A binder for this site on a DsrE family protein has to satisfy two kinds of chemistry at once. Leucine and isoleucine side chains, spread over strands and a helix, offer a greasy surface to cover. Around them lie charged and polar groups, which are costly to bury without a partner.

The target sequence: MKNILLVIDGPPDGKTAEKLRMGVGLTLDDGNKVSALLIDEGVFTASGLAREDRPDRPAWYEIDKHLEIFGDLNIDLIAHEPSVRGRDLRLDRFGIRLAVDKEVSLLLENADIVIT

The starting binder, a nanobody: QVQLVETGGGLVQAGGSLRLSCAASGSTFSNYAMGWFRQAPGKEREFVATIRWNGRRTYYADSVKGRFTISRDNGKNMVYLQMHSLKPEDTAIYYCAAVLVINPYSPKGVLYWGQGTQVTVSS

All structures and outcomes here are computed, and none has been checked by experiment. Residues are numbered sequentially along each chain rather than by an antibody scheme, and mutations are always in the binder.

In the starting model, CDR1 hydrogen-bonds to the target's R97, L98 and E103. CDR2 meets target residues N74, D76, G95 and R97, while CDR3 reaches from the target's M1 and K33 to the helix bearing E103, L106 and L107.

Does binding survive A33N+N103L+P104N intact?

Result: Yes, and it is predicted to improve. In CDR1, A33 only grazes the target's R97, whereas N33 hydrogen-bonds to its D76. In CDR3, L103 turns a glancing contact with target N3 into packing against N3 and K33, while position 104 lets go of target M1. The new hydrogen bond and added packing plausibly help, though their shares cannot be separated. All three mutations carry forward.

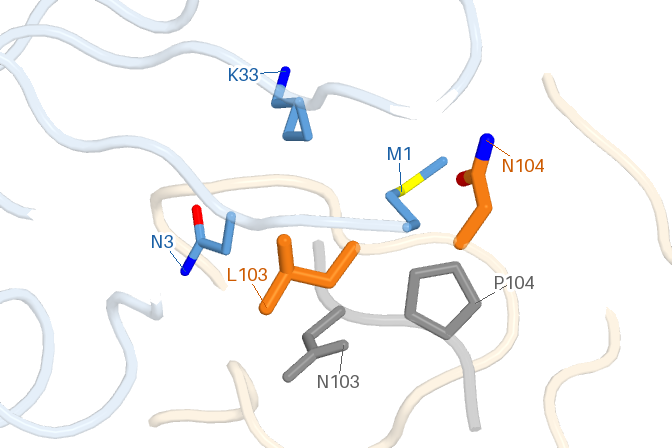
N103L+P104N near target M1, N3 and K33, with old side chains gray, new ones orange and target residues blue. Only one of the repeated predictions is pictured each time, with dashes for its possible hydrogen bonds; the text counts only contacts that most of the models share.

What's the likely effect of G109L?

Result: Likely a large loss in predicted binding. G109 in CDR3 just brushes the target's N110, and with leucine there the binder has no reliable placement. Glycine may allow a backbone shape or close fit that leucine cannot, and it stays.

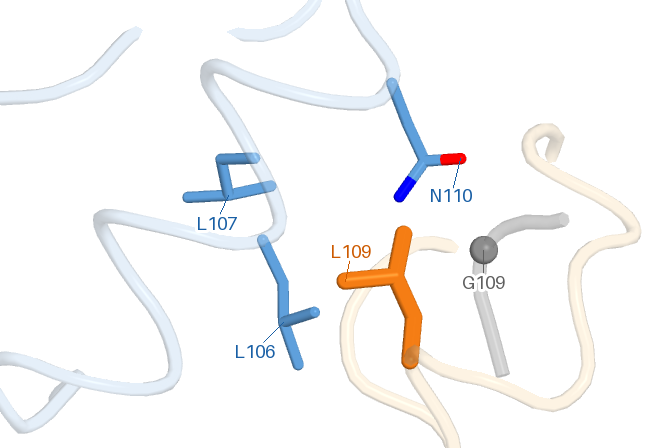
G109L beside target L106, L107 and N110.

Would you call N33E+W53Q+R57T a gain or a loss?

Result: Seemingly a heavy loss, as modelled. In CDR1, N33 hydrogen-bonds to target D76; in CDR2, W53 lies against target G95 and R97, and R57 against N74. The candidate finds no convincing fit and is dropped. Glutamate could repel D76, and glutamine lacks tryptophan's broad face, but no single mutation can be blamed.

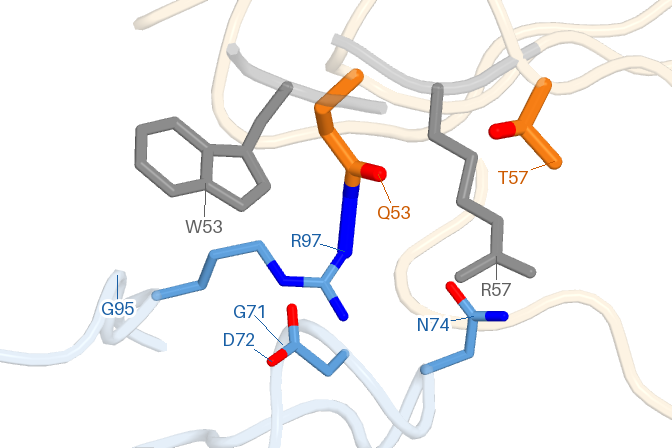
W53Q+R57T with target G71, D72, N74, G95 and R97.

Which direction does affinity move with N31F?

Result: Sharply downward, in the prediction. N31 in CDR1 rests against the target's R97 and L98 and hydrogen-bonds to the L98 backbone. A bulky phenyl ring cannot make that bond, which may explain why the binder's position becomes uncertain. N31 stays.

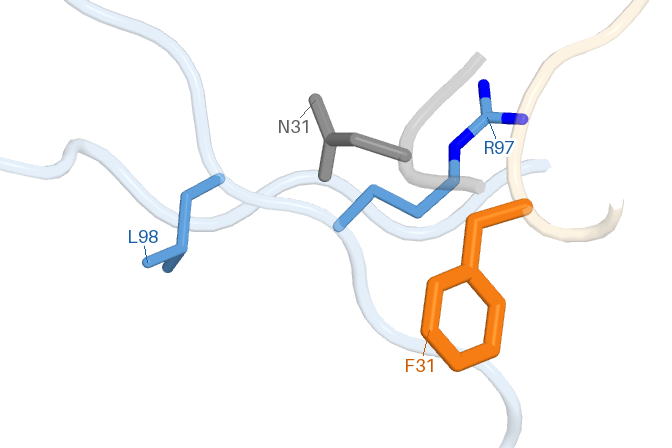
N31F next to target R97 and L98.

Is S30W+Y32M+L100Y a stronger binder than the best design so far?

Result: No, it is predicted to be far weaker. In CDR1, the S30 backbone hydrogen-bonds to target R97, and Y32 to target E103. L100 in CDR3 nestles among target I78, A99, E103 and L107. No dependable complex emerges, perhaps through crowding or loss of the Y32 hydroxyl, and the candidate is set aside.

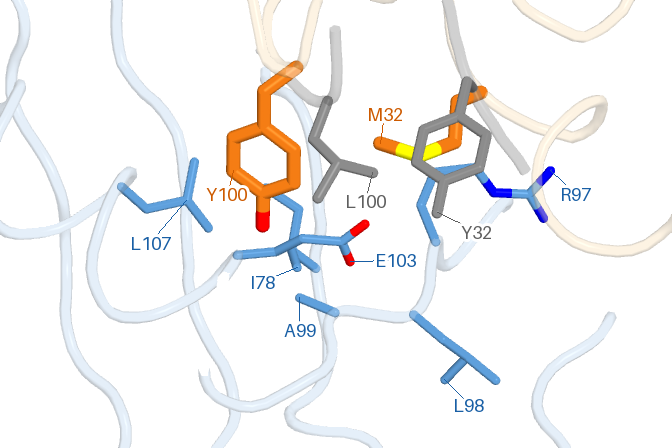
Y32M+L100Y laid onto the earlier design's pose, near target I78, A99, E103 and L107.

Does binding survive R52Y+L111F intact?

Result: No, it is predicted to weaken. R52 in CDR2 makes a hydrogen bond to target N74 and a salt bridge to D76, while the uncharged tyrosine merely skims them. In CDR3, F111 keeps leucine's contacts with target E103 and L106 and adds L107. The binder's I102 also loses its backbone bond to target D76. Lost polar pairings may outweigh the extra packing, and neither mutation is kept.

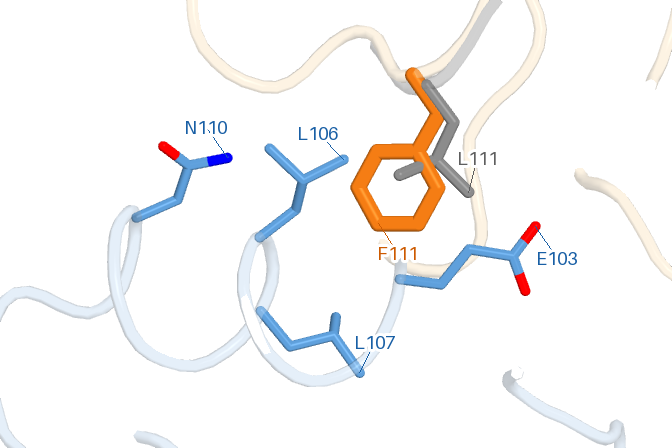
L111F with target E103, L106, L107 and N110.

What's the likely effect of L103F+L111E?

Result: Likely a steep loss in computed binding. These CDR3 leucines cover target N3 and K33 (from L103) and target E103 and L106 (from L111). The candidate cannot be placed reliably and is discarded. Glutamate beside the acidic E103 is a reasonable suspect, though the larger ring at 103 could also matter.

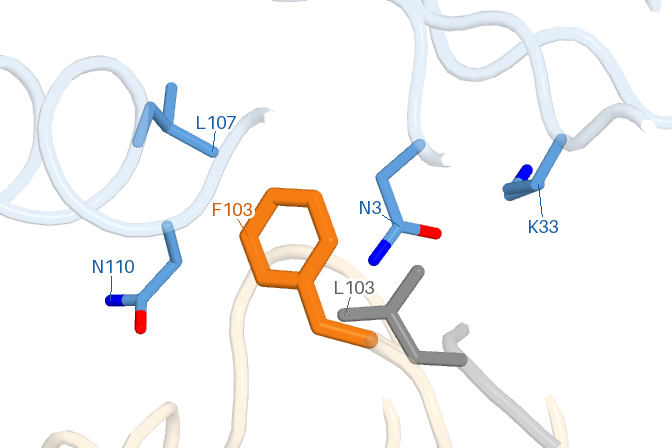
L103F among target N3, K33, L107 and N110.

Is Y105D a gain or a loss, in your view?

Result: Seemingly a gain in predicted binding. Neither tyrosine nor aspartate at this CDR3 position holds a steady contact with the target here, so the contacts do not explain it. Y105D joins the best design so far.

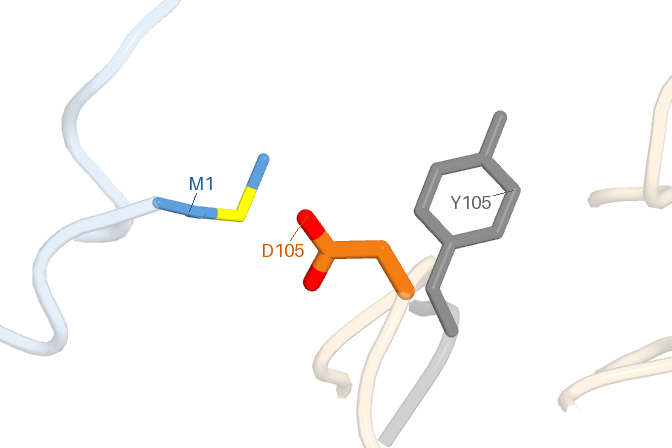
Y105D with target M1.

Which direction does affinity move with L100P+V101T+L103F?

Result: Far downward, as computed. In CDR3, L100 touches target I78, A99 and E103 and bonds to R97 through its backbone; V101 meets target S35, and L103 meets N3 and K33. Proline restricts the backbone and removes its NH, threonine adds polarity, and phenylalanine adds bulk. Any of these might account for the lack of a credible fit, and none is kept.

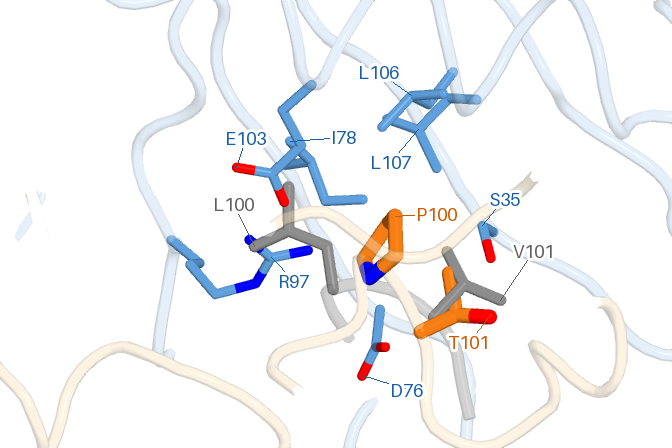
L100P+V101T near target S35, I78, R97 and E103.

Does L100F alone bind more strongly than the best design so far?

Result: No, it is expected to be much weaker. Replacing the CDR3 leucine that sits against target I78, A99 and E103 leaves no trustworthy binding arrangement. Phenylalanine is also hydrophobic, so the problem is probably size or shape. L100 stays.

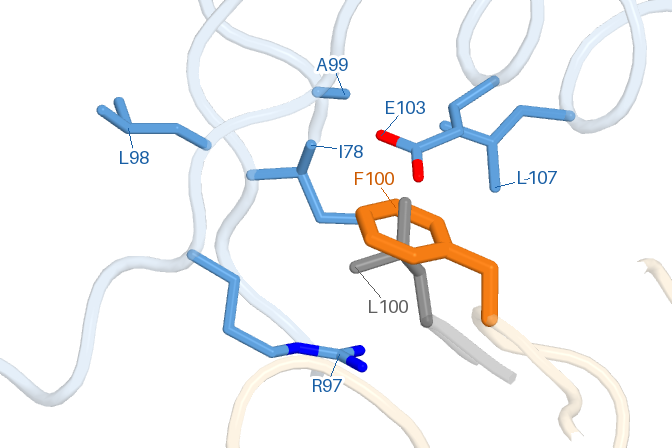
L100F among target I78, A99, E103 and L107.

Does binding survive V101I+I102L intact?

Result: Yes, and modelled binding improves. In CDR3, V101 touches target S35, whereas the longer I101 reaches target L107. L102 keeps the backbone hydrogen bond to target D76 and adds packing against N74. These modest changes in aliphatic shape seem to refine the fit, even though the binder's Y112 loses its packing against target E103. The pair carries forward, with the credit undivided.

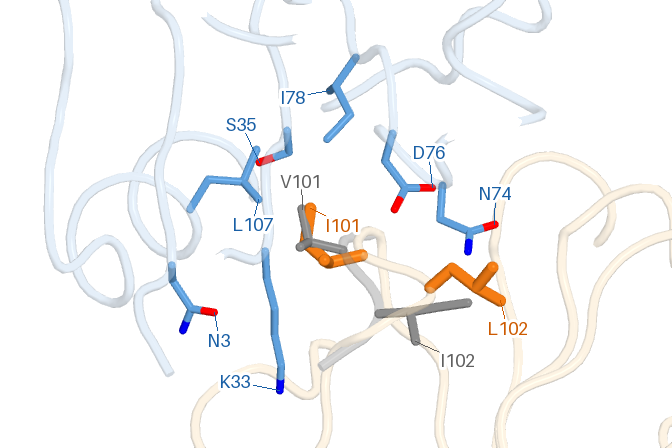
V101I+I102L with target S35, N74, D76 and L107.

What's the likely effect of L100W+L103V+Y112N?

Result: Likely a major loss, by prediction. In CDR3, L100 now lies against target I78 and L107, L103 against target K33 and N74, and Y112 hydrogen-bonds to target E103. Tryptophan may be too large, as phenylalanine appears to be, while valine and asparagine may fall short of their partners. The candidate has no settled position and is dropped.

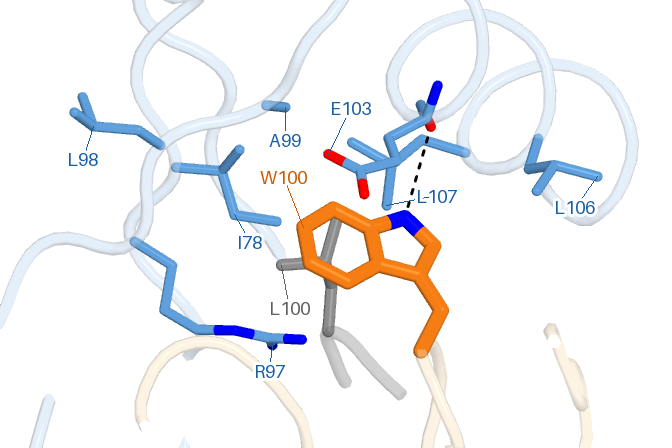
L100W near target I78, A99, E103 and L107.

Would you judge R52F+R57T+L103Y a gain or a loss?

Result: Seemingly a large loss in modelled binding. In CDR2, R52 now hydrogen-bonds to target N74 and the G71 backbone, and R57 forms a salt bridge with target D72. F52 only leans on N74, and T57 scarcely reaches it. In CDR3, Y103 still touches target K33 but lacks leucine's backbone bond to it.

The binder also shifts, losing a salt bridge that its D105 by now makes with target K33. Stripping away so many polar links is a plausible cause, and none of the mutations is kept.

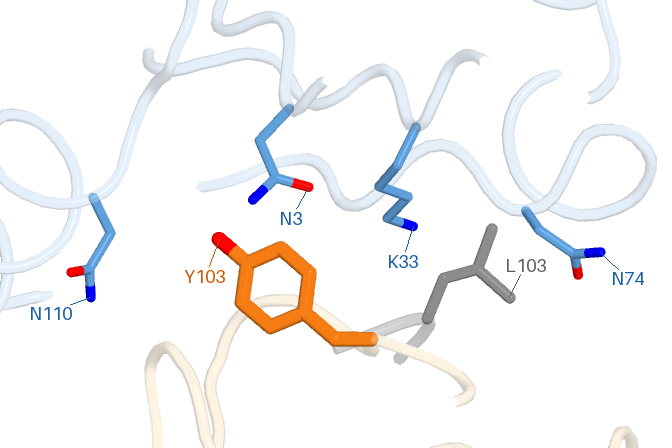
L103Y with target N3, K33, N74 and N110.

Which direction does affinity move with I101F?

Result: Steeply downward, in the prediction. I101 in CDR3 rests on the target's L107, and phenylalanine there yields no convincing complex. A position that accepts valine and isoleucine may lack room for a rigid ring. I101 stays.

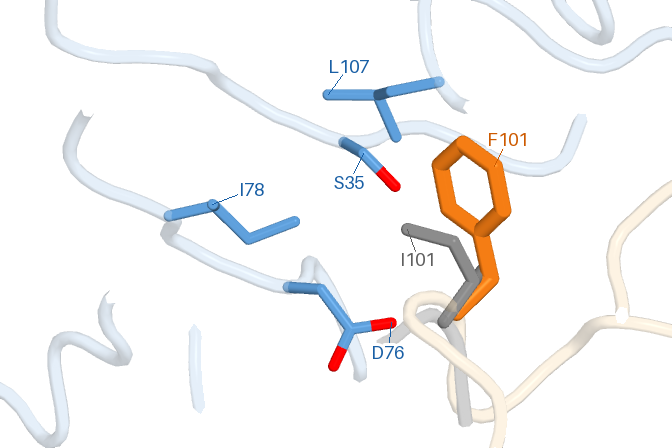
I101F beside target S35, D76, I78 and L107.

Is L111W a stronger binder than the best design so far?

Result: No, its computed binding is far weaker. L111 in CDR3 lies against target E103 and L106, and with tryptophan the placement becomes unreliable. Phenylalanine keeps these contacts in an earlier, also weaker, candidate, so the still larger indole may exceed the available space. L111 stays.

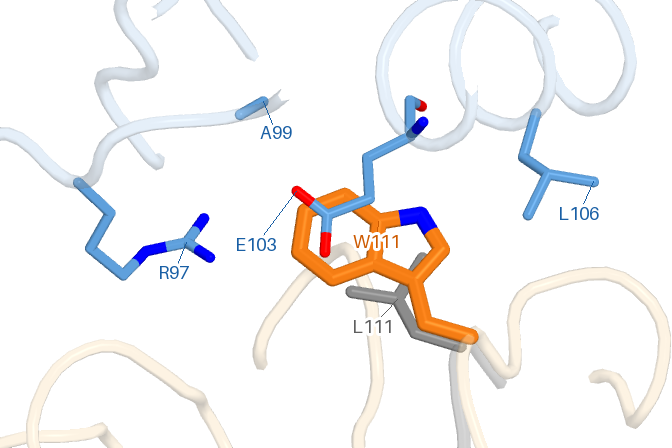
L111W near target R97, A99, E103 and L106.

Does binding survive V110I intact?

Result: No, it is predicted to weaken greatly. V110 in CDR3 only brushes target L106, and isoleucine makes no lasting contact. Yet the binder shifts: despite some new contacts, its S30, N33 and R52 lose hydrogen bonds to target R97, D76 and G71, respectively. The effect may be indirect, through the loop's shape. V110 stays.

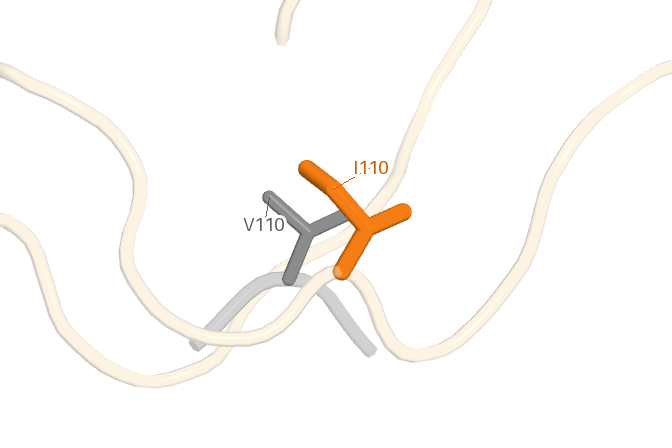
V110I, with no target residue close enough to be drawn.

The best design overall carries A33N+V101I+I102L+N103L+P104N+Y105D. It is predicted to bind far better than the start, with a confidently modelled interface.

Its sequence: QVQLVETGGGLVQAGGSLRLSCAASGSTFSNYNMGWFRQAPGKEREFVATIRWNGRRTYYADSVKGRFTISRDNGKNMVYLQMHSLKPEDTAIYYCAAVLILLNDSPKGVLYWGQGTQVTVSS

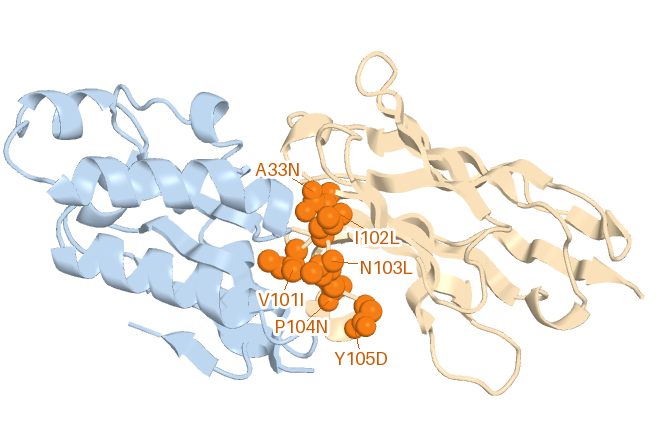
The whole final complex, with the target pale blue, the binder pale orange and side chains that differ from the start as orange spheres.

For this target, the predictions favor an aliphatic CDR3. The binder's L100 and I101 cover the target's I78 and L107 patch, L102 and L103 lie against its N74 and K33, and L111 meets its E103 and L106. The backbones of binder residues 102, 103 and 108 add hydrogen bonds to target D76, K33 and N110.

Around that core, they favor matched polar partners. Binder N31 and N33 bond to the target's L98 backbone and D76, and Y32 and Y112 both bond to its E103. Binder R52 engages target G71 and N74, while R57 and D105 pair with the opposite charges of target D72 and K33. The binder's W53 supplies a flat face against target G95 and R97. Several of these roles rest on modelled contacts and combined mutations alone.

The clearest things to avoid come from single mutations: phenylalanine at binder positions 31, 100 or 101, tryptophan at 111, and extra bulk at G109 or V110, even though those two hardly touch the target. The predictions favor small adjustments of aliphatic shape that leave the surrounding polar bonds in place.